Substitutions in a minibinder against a bacterial YdhG-like protein

The starting design is a helical minibinder of 86 residues that lies against the strands and adjoining loops of its target, a bacterial YdhG-like domain-containing protein. All structures and effects on binding described here are computed rather than measured.

Target sequence: MNADVTAYIDAIDRPWQAEICQHLRQVIYQVVPDIEERMQYGKPHYKKKGKYVCLFNAAKSWVGFTIFNAQTLQAPDGFFEPGGSPDRQTIKILAGQTVDYKLVATLLQEAARTL

Starting binder sequence: SIIEKLDIAQRMLKIYLEINDDEKLHKYAKIFVENAEKLFKKDPKEVKKYDDMYNVLGNYADFSEDEKSGKKYAKEFYEIAQKLKQ

The predicted pose of the binder on its target:
């Protein structure tokens, strides 16, 4: 596991954001055990074979989770934020929301399958 | 030159994303996309060298307080990239 990403998560002020980021990190490694993990642009980014898979970000009052290669993903209406490109879709997670980590894992597996 | 402006804008955008400087992100996103459009007209295959900018502009669009500008420039560059595949 990348030490800079660990430091990023450890520096998150709000415990609910840190918990979600840590759980997302665990799901990412479960789906793609040999994933390439790095800090880019102040946010943890994930690649498989040089292609982006996902990123997460503890924003000011929410947690963002972006899935790349998302053109074929099937998600419930409203799950992704509007205005994203077919290849790059973002989930906005607010305080108090229950995160469907099984759905996240399913979407990541499909996005990574063709890489 | 067009290439020099693209290279500078690319580097500066990556730096200013790190610190969330919205004013500088807007400045260099405008420079980048305007020159990417010029490069596409002049030598479209060279635009592929900037493929990583799709994510850079996407980060600007998703996480900046200047959401409208970020979405505008991310969309404009995405459209250029799609034309290269056709």
């Amino acid at each position: 596991m990348n030490a800079d990403v660990t430091a990023y998560i450890d520096a998150i002020d709000r415990p609910w954001q840190a918990e979600i980021c840590q759980h997302l990190r665990q799901v990412i490694y479960q789906v793609v055990p040999d994933i390439e993990e790095r800090m880019q642009y102040g946010k943890p980014h994930y690649k498989k074979k040089g292609k982006y898979v996902c990123l997460f970000n503890a924003a000011k009052s929410w947690v963002g989770f972006t899935i790349f290669n998302a053109q074929t993903l099937q998600a419930p209406d409203g799950f992704f934020e509007p205005g994203g490109s077919p290849d790059r879709q973002t989930i906005k997670i607010l305080a108090g929301q229950t995160v469907d980590y099984k759905l996240v894992a399913t979407l990541l597996q499909e996005a990574a399958r063709t890489l | 030159s067009i290439i020099e402006k693209l290279d500078i804008a690319q580097r500066m955008l990556k730096i200013y994303l790190e610190i969330n400087d919205d004013e500088k992100l807007h400045k260099y996103a405008k420079i980048f996309v305007e020159n990417a459009e010029k490069l596409f007209k002049k030598d479209p295959k060279e635009v592929k060298k900037y493929d990583d900018m799709y994510n850079v502009l996407g980060n600007y669009a998703d996480f900046s307080e200047d959401e409208k500008s970020g979405k505008k420039y991310a969309k404009e560059f995405y459209e250029i990239a799609q034309k290269l595949k056709q």

Binder helix 4 supplies most of the contacts. Its D52, N55, N59 and D62 make polar interactions with target Y41, K43, H45, Y52, R88 and T90, while its F63 rests on target K43, L55, N57 and W62. Binder K14, L17 and E18 of helix 1 join V56 around target Y41, and Y78 of helix 5 meets target S85 and P86. Each mutant is compared with the template, the best design so far, which is initially the starting design.

What does Y54E do in binder helix 4? It is predicted to stabilize the complex. The tyrosine lies against target S85, D87 and R88, whereas the glutamate gives up that packing and sits near the like charge of D87. Elsewhere, binder N55 gains a hydrogen bond to target Y52, and binder E18 loses one to the backbone of target G42. These contacts do not readily explain the improvement. Y54E enters the template.

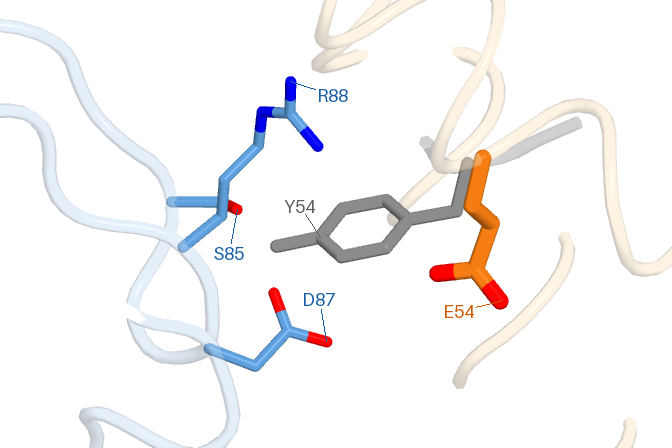
Y54E is shown with the old side chain in gray, the new one in orange, and target S85, D87 and R88 in blue. The close-ups each come from a single predicted structure, whose polar contacts are dashed; some don't hold up in repeat predictions, and the text doesn't count them.

How does N55I, one position along, fare? The prediction is a less stable complex, so asparagine stays. Its amide hydrogen-bonds to target H45, Y52 and R88. Isoleucine keeps the packing against target Y52 and F68 and adds Y41, but its side chain cannot form hydrogen bonds. That loss probably outweighs the new bonds made by binder E18 and N59.

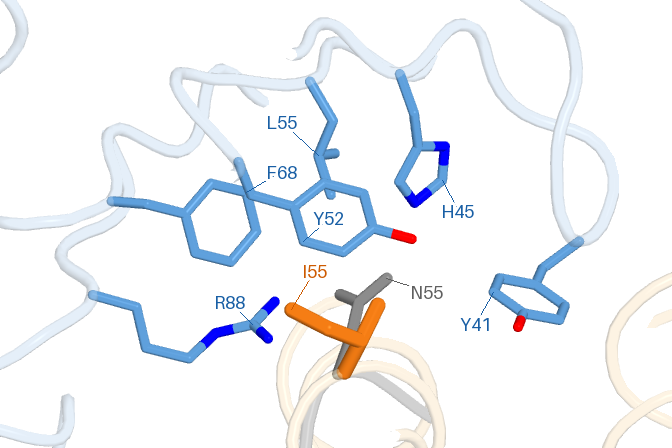
N55I is shown among target Y41, H45, Y52, F68 and R88.

What if the substitution is N55D? This too is predicted to destabilize the complex and is set aside. Aspartate keeps the hydrogen bond to target Y52 and forms a salt bridge with R88, but loses contact with H45 and F68. Binder K14 also leaves target Y41. The site seems to prefer a neutral amide, which both donates and accepts hydrogen bonds, to a carboxylate of similar shape.

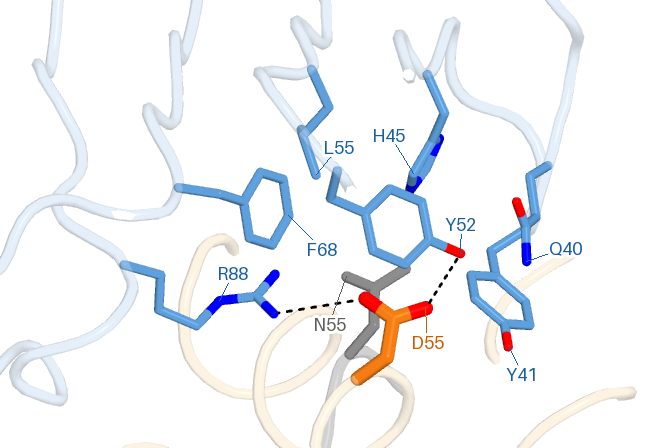
N55D appears with target H45, Y52, F68 and R88.

Does L17M in helix 1 make a difference? Predicted stability stays about the same, and the template keeps leucine. Both hydrophobic side chains lean on target Y41, suggesting that either can cover this part of the ring. An added contact between binder F63 and target G64 brings no evident benefit.

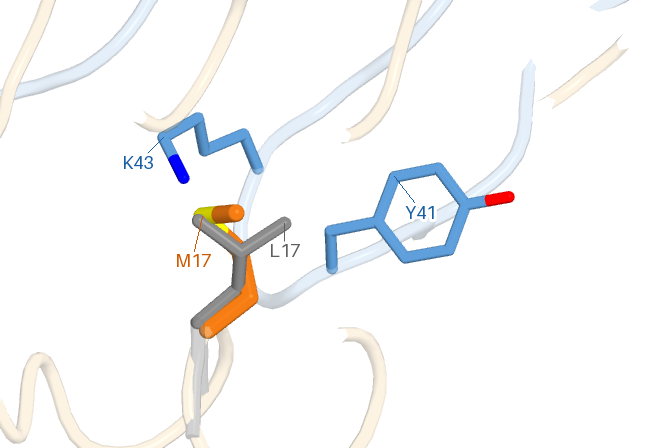
L17M is drawn beside target Y41 and K43.

What follows from K71I in helix 5? It is predicted neither to stabilize nor to destabilize the complex appreciably, and is not kept. The lysine hydrogen-bonds to the backbone of target P82, while isoleucine only grazes G83. That bond appears to be worth little, perhaps because water can replace it.

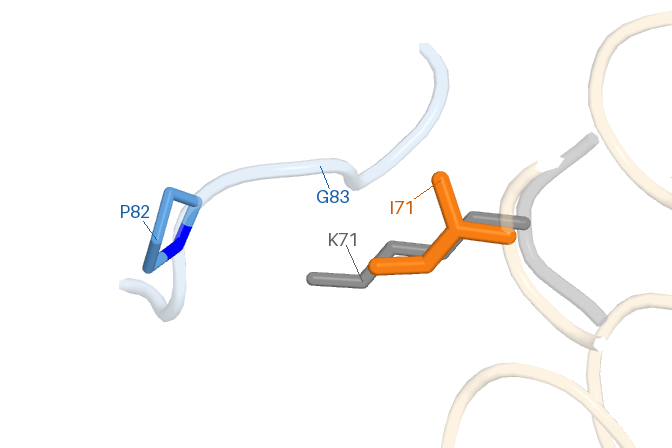
K71I is shown near target P82 and G83.

How does the pair L17F/N59I compare with the template? The modelled complex is about as stable as before, so neither substitution is carried forward. Phenylalanine takes over the contact with target Y41. In helix 4, isoleucine trades the asparagine's hydrogen bond to target K43 for packing across Y41, K43 and L55. Nearby contacts shift both ways, with binder F63 gaining target G64 but losing K43. The substitutions may each be neutral, or they may cancel.

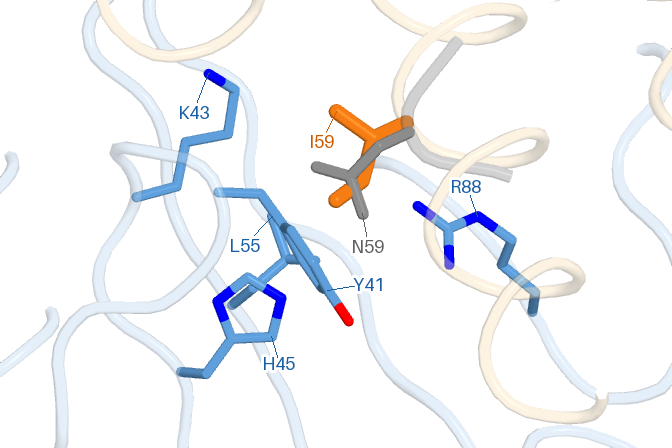
N59I is shown with target Y41, K43 and L55.

What happens with L17Y/N55K? The pair is predicted to destabilize the complex greatly and is dropped. No reliable bound structure emerges, so the new contacts are unknown. Lysine would replace the amide bonded to target H45, Y52 and R88 with a positive charge near R88. That is a plausible cause, but the tyrosine's effect beside target Y41 cannot be separated from it.

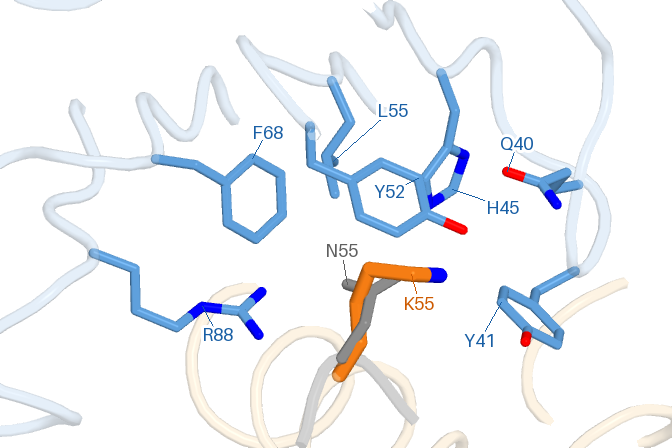
N55K is drawn with target H45, Y52, F68 and R88.

Where does E18M/K71Q, in helices 1 and 5, leave the complex? Its computed stability is essentially unchanged, and the template stands. Methionine rests against target Y41 as the glutamate does, which suggests that the charge is not essential there. Glutamine loses the lysine's bond to the backbone of target P82 and merely brushes that residue.

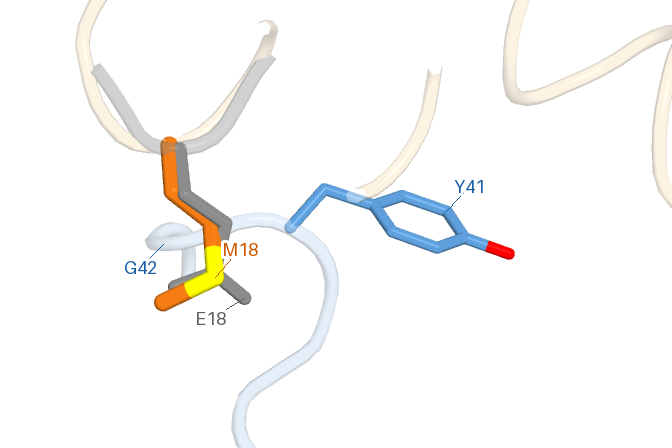
E18M appears beside target Y41 and G42.

What is the effect of N59Y? A large destabilization is predicted, and the mutant is discarded. The asparagine touches and hydrogen-bonds to target K43, but the tyrosine mutant cannot be placed on the target with confidence. The ring may be too bulky for the space between helix 4 and the target's strands, though there are no contacts to confirm this.

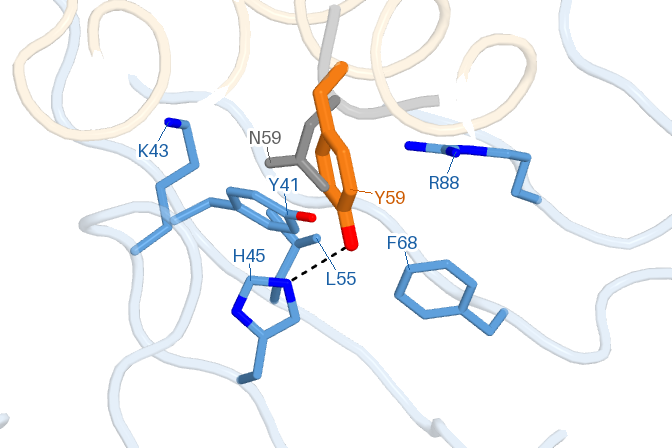
N59Y is shown with target Y41, K43, H45 and L55.

How does the complex respond to K71M? Its predicted stability holds about level, so lysine remains. Methionine exchanges the hydrogen bond to the backbone of target P82 for packing against G83. Together with the isoleucine and glutamine mutants, this suggests that binder position 71 has little influence.

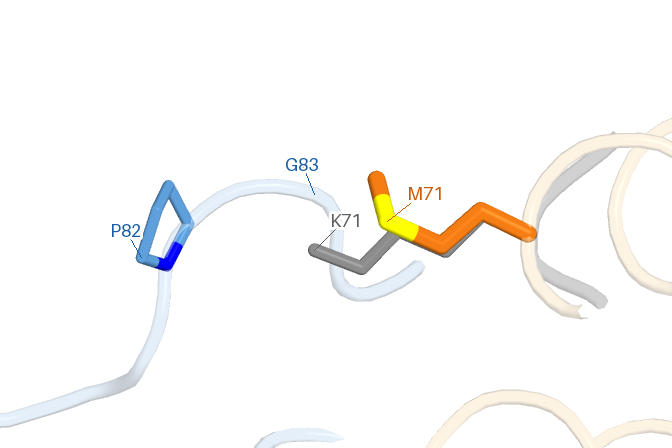
K71M is drawn next to target P82 and G83.

What comes of V56I in helix 4? This substitution is predicted to stabilize the complex. Valine and isoleucine both contact target Y41, and binder D52 now also packs against target Y52. Isoleucine preserves the branched shape while adding a carbon, so it plausibly fills the space beside Y41 more snugly. The template becomes Y54E/V56I.

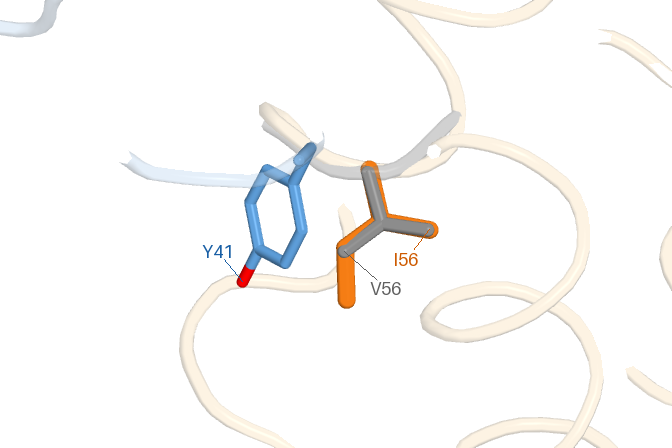
V56I is shown against target Y41.

What does D62Q do, farther along the same helix? It is predicted to destabilize the complex severely, so aspartate is retained. The aspartate forms a salt bridge with target R88 and a hydrogen bond to T90. Glutamine hydrogen-bonds to target T66 and R88 and only packs against T90. These neutral interactions apparently cannot replace the charge pair, and the longer side chain may also fit less well.

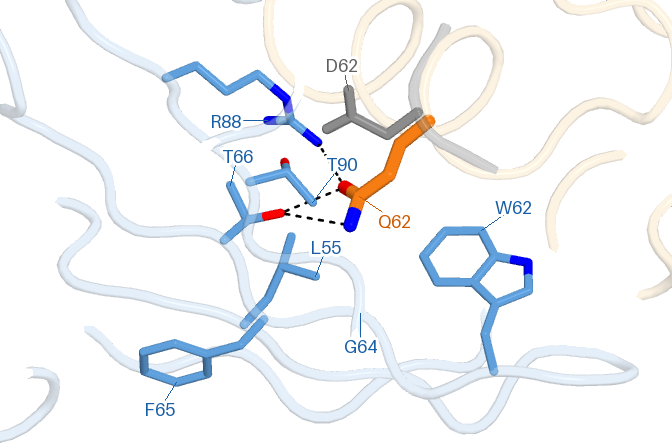
D62Q appears with target T66, R88 and T90.

How does N55D behave now that the template carries V56I? Here the predicted destabilization is large, and asparagine again stays. Aspartate bonds to target Y41 and Y52 and pairs with R88, but once more loses H45 and F68. This time binder D52 also loses its hydrogen bonds to target Y41 and Y52, which may explain the heavier penalty. A salt bridge to R88 thus seems to suit one binder position without suiting another.

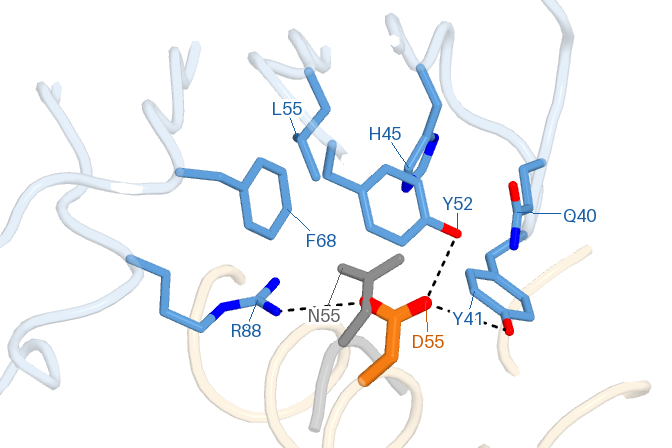
N55D is shown among target Y41, H45, Y52, F68 and R88.

What is the result of R11E/N59L? Together they are predicted to stabilize the complex, and both join the template. Position 11 in binder helix 1 makes no lasting target contact with either side chain. Leucine 59 gives up the hydrogen bond to target K43 and nestles against Y41, K43 and L55, while binder F63 gains target G64. Better hydrophobic packing is a reasonable guess, but neither substitution is tested alone. Isoleucine reaches the same residues in L17F/N59I without a gain, so side-chain shape or the accompanying substitution may matter.

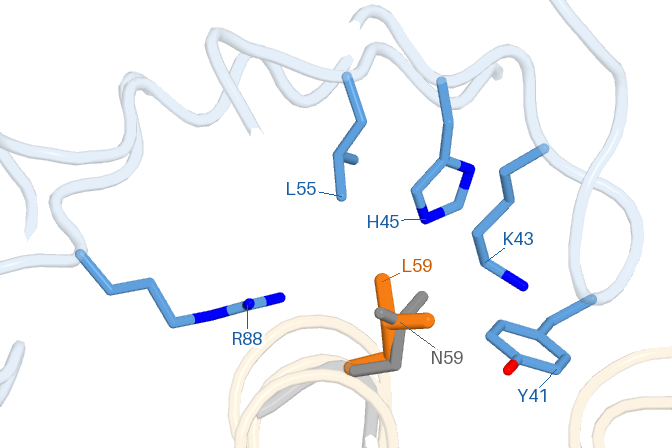
N59L is drawn with target Y41, K43 and L55.

How does N55H fare on this template? It is expected to destabilize the complex and is not adopted. Histidine preserves hydrogen bonds to target H45 and R88 and extends the packing to Y41 and H45, but lacks the asparagine's bond to Y52. The compact amide seems better able to satisfy H45, Y52 and R88 at once.

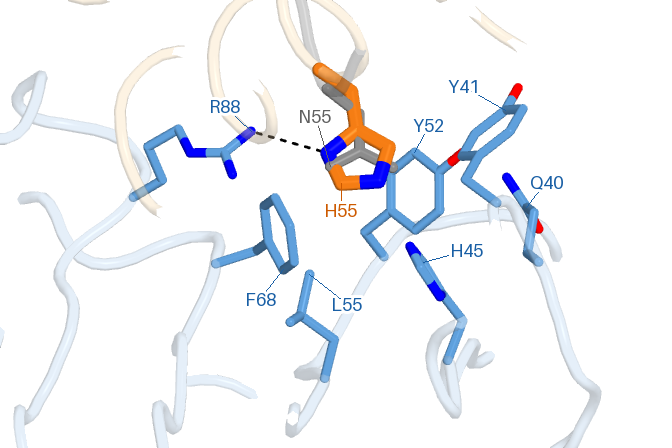
N55H appears among target Y41, H45, Y52, F68 and R88.

What does L59Y bring? The computed complex is strongly destabilized, so leucine is kept. Tyrosine still touches target Y41 and L55, but leaves K43 for R88 and H45, hydrogen-bonding to the latter. Meanwhile binder D52 loses its hold on target Y41 and Y52. The large ring may push helix 4 out of place, which would also fit the result for N59Y.

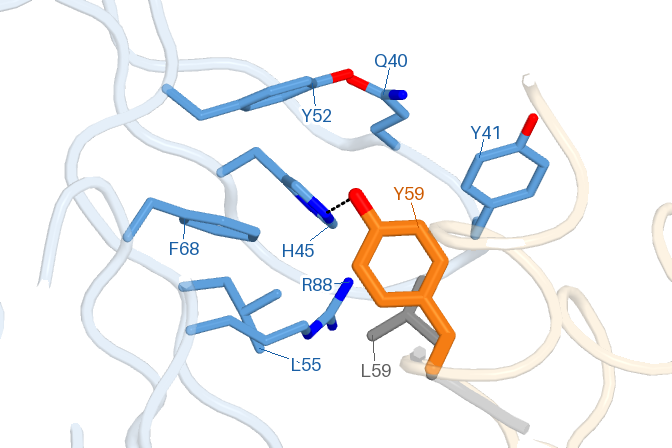
L59Y is shown with target Y41, H45, Y52, L55 and R88.

The best design of the series is R11E/Y54E/V56I/N59L. It is predicted to form a far more stable complex than the starting design, and its interface is modelled with confidence.

Its sequence is: SIIEKLDIAQEMLKIYLEINDDEKLHKYAKIFVENAEKLFKKDPKEVKKYDDMENILGLYADFSEDEKSGKKYAKEFYEIAQKLKQ

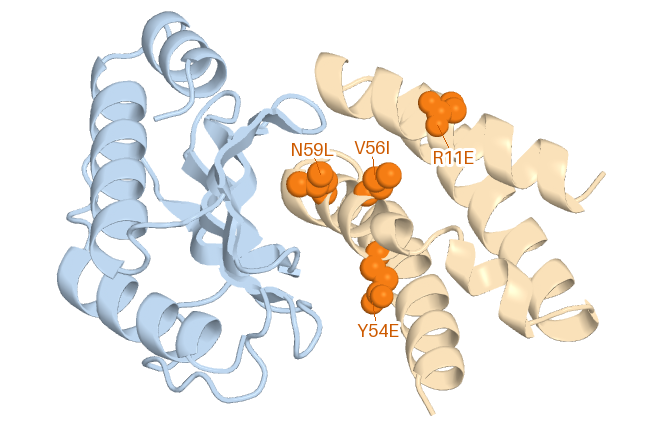
The whole final complex is shown with the target in pale blue, the binder in pale orange, and the side chains of R11E/Y54E/V56I/N59L as orange spheres.

Against this target, the predictions favor a binder whose helix 4 combines precise polar contacts with medium-sized hydrophobic side chains. The polar anchors are asparagine at 55, bonded to target H45, Y52 and R88, and aspartate at 62, paired with target R88 and bonded to T90. Isoleucine is preferred to valine at 56, against target Y41. Leucine at 59, over target Y41, K43 and L55, is favored in combination with glutamate at 11. Glutamate is preferred to tyrosine at 54, for reasons the contacts leave unclear.

Binder K14, D52, F63 and Y78 also line the interface, though no mutant tests them. Positions 17 and 18 appear to accept other side chains that cover target Y41, and position 71 tolerates every replacement tried. The predictions argue against exchanging the amide at 55 for a hydrophobic, charged or larger group, against neutral glutamine at 62, and against a ring as bulky as tyrosine at 59, even where such changes offer new contacts.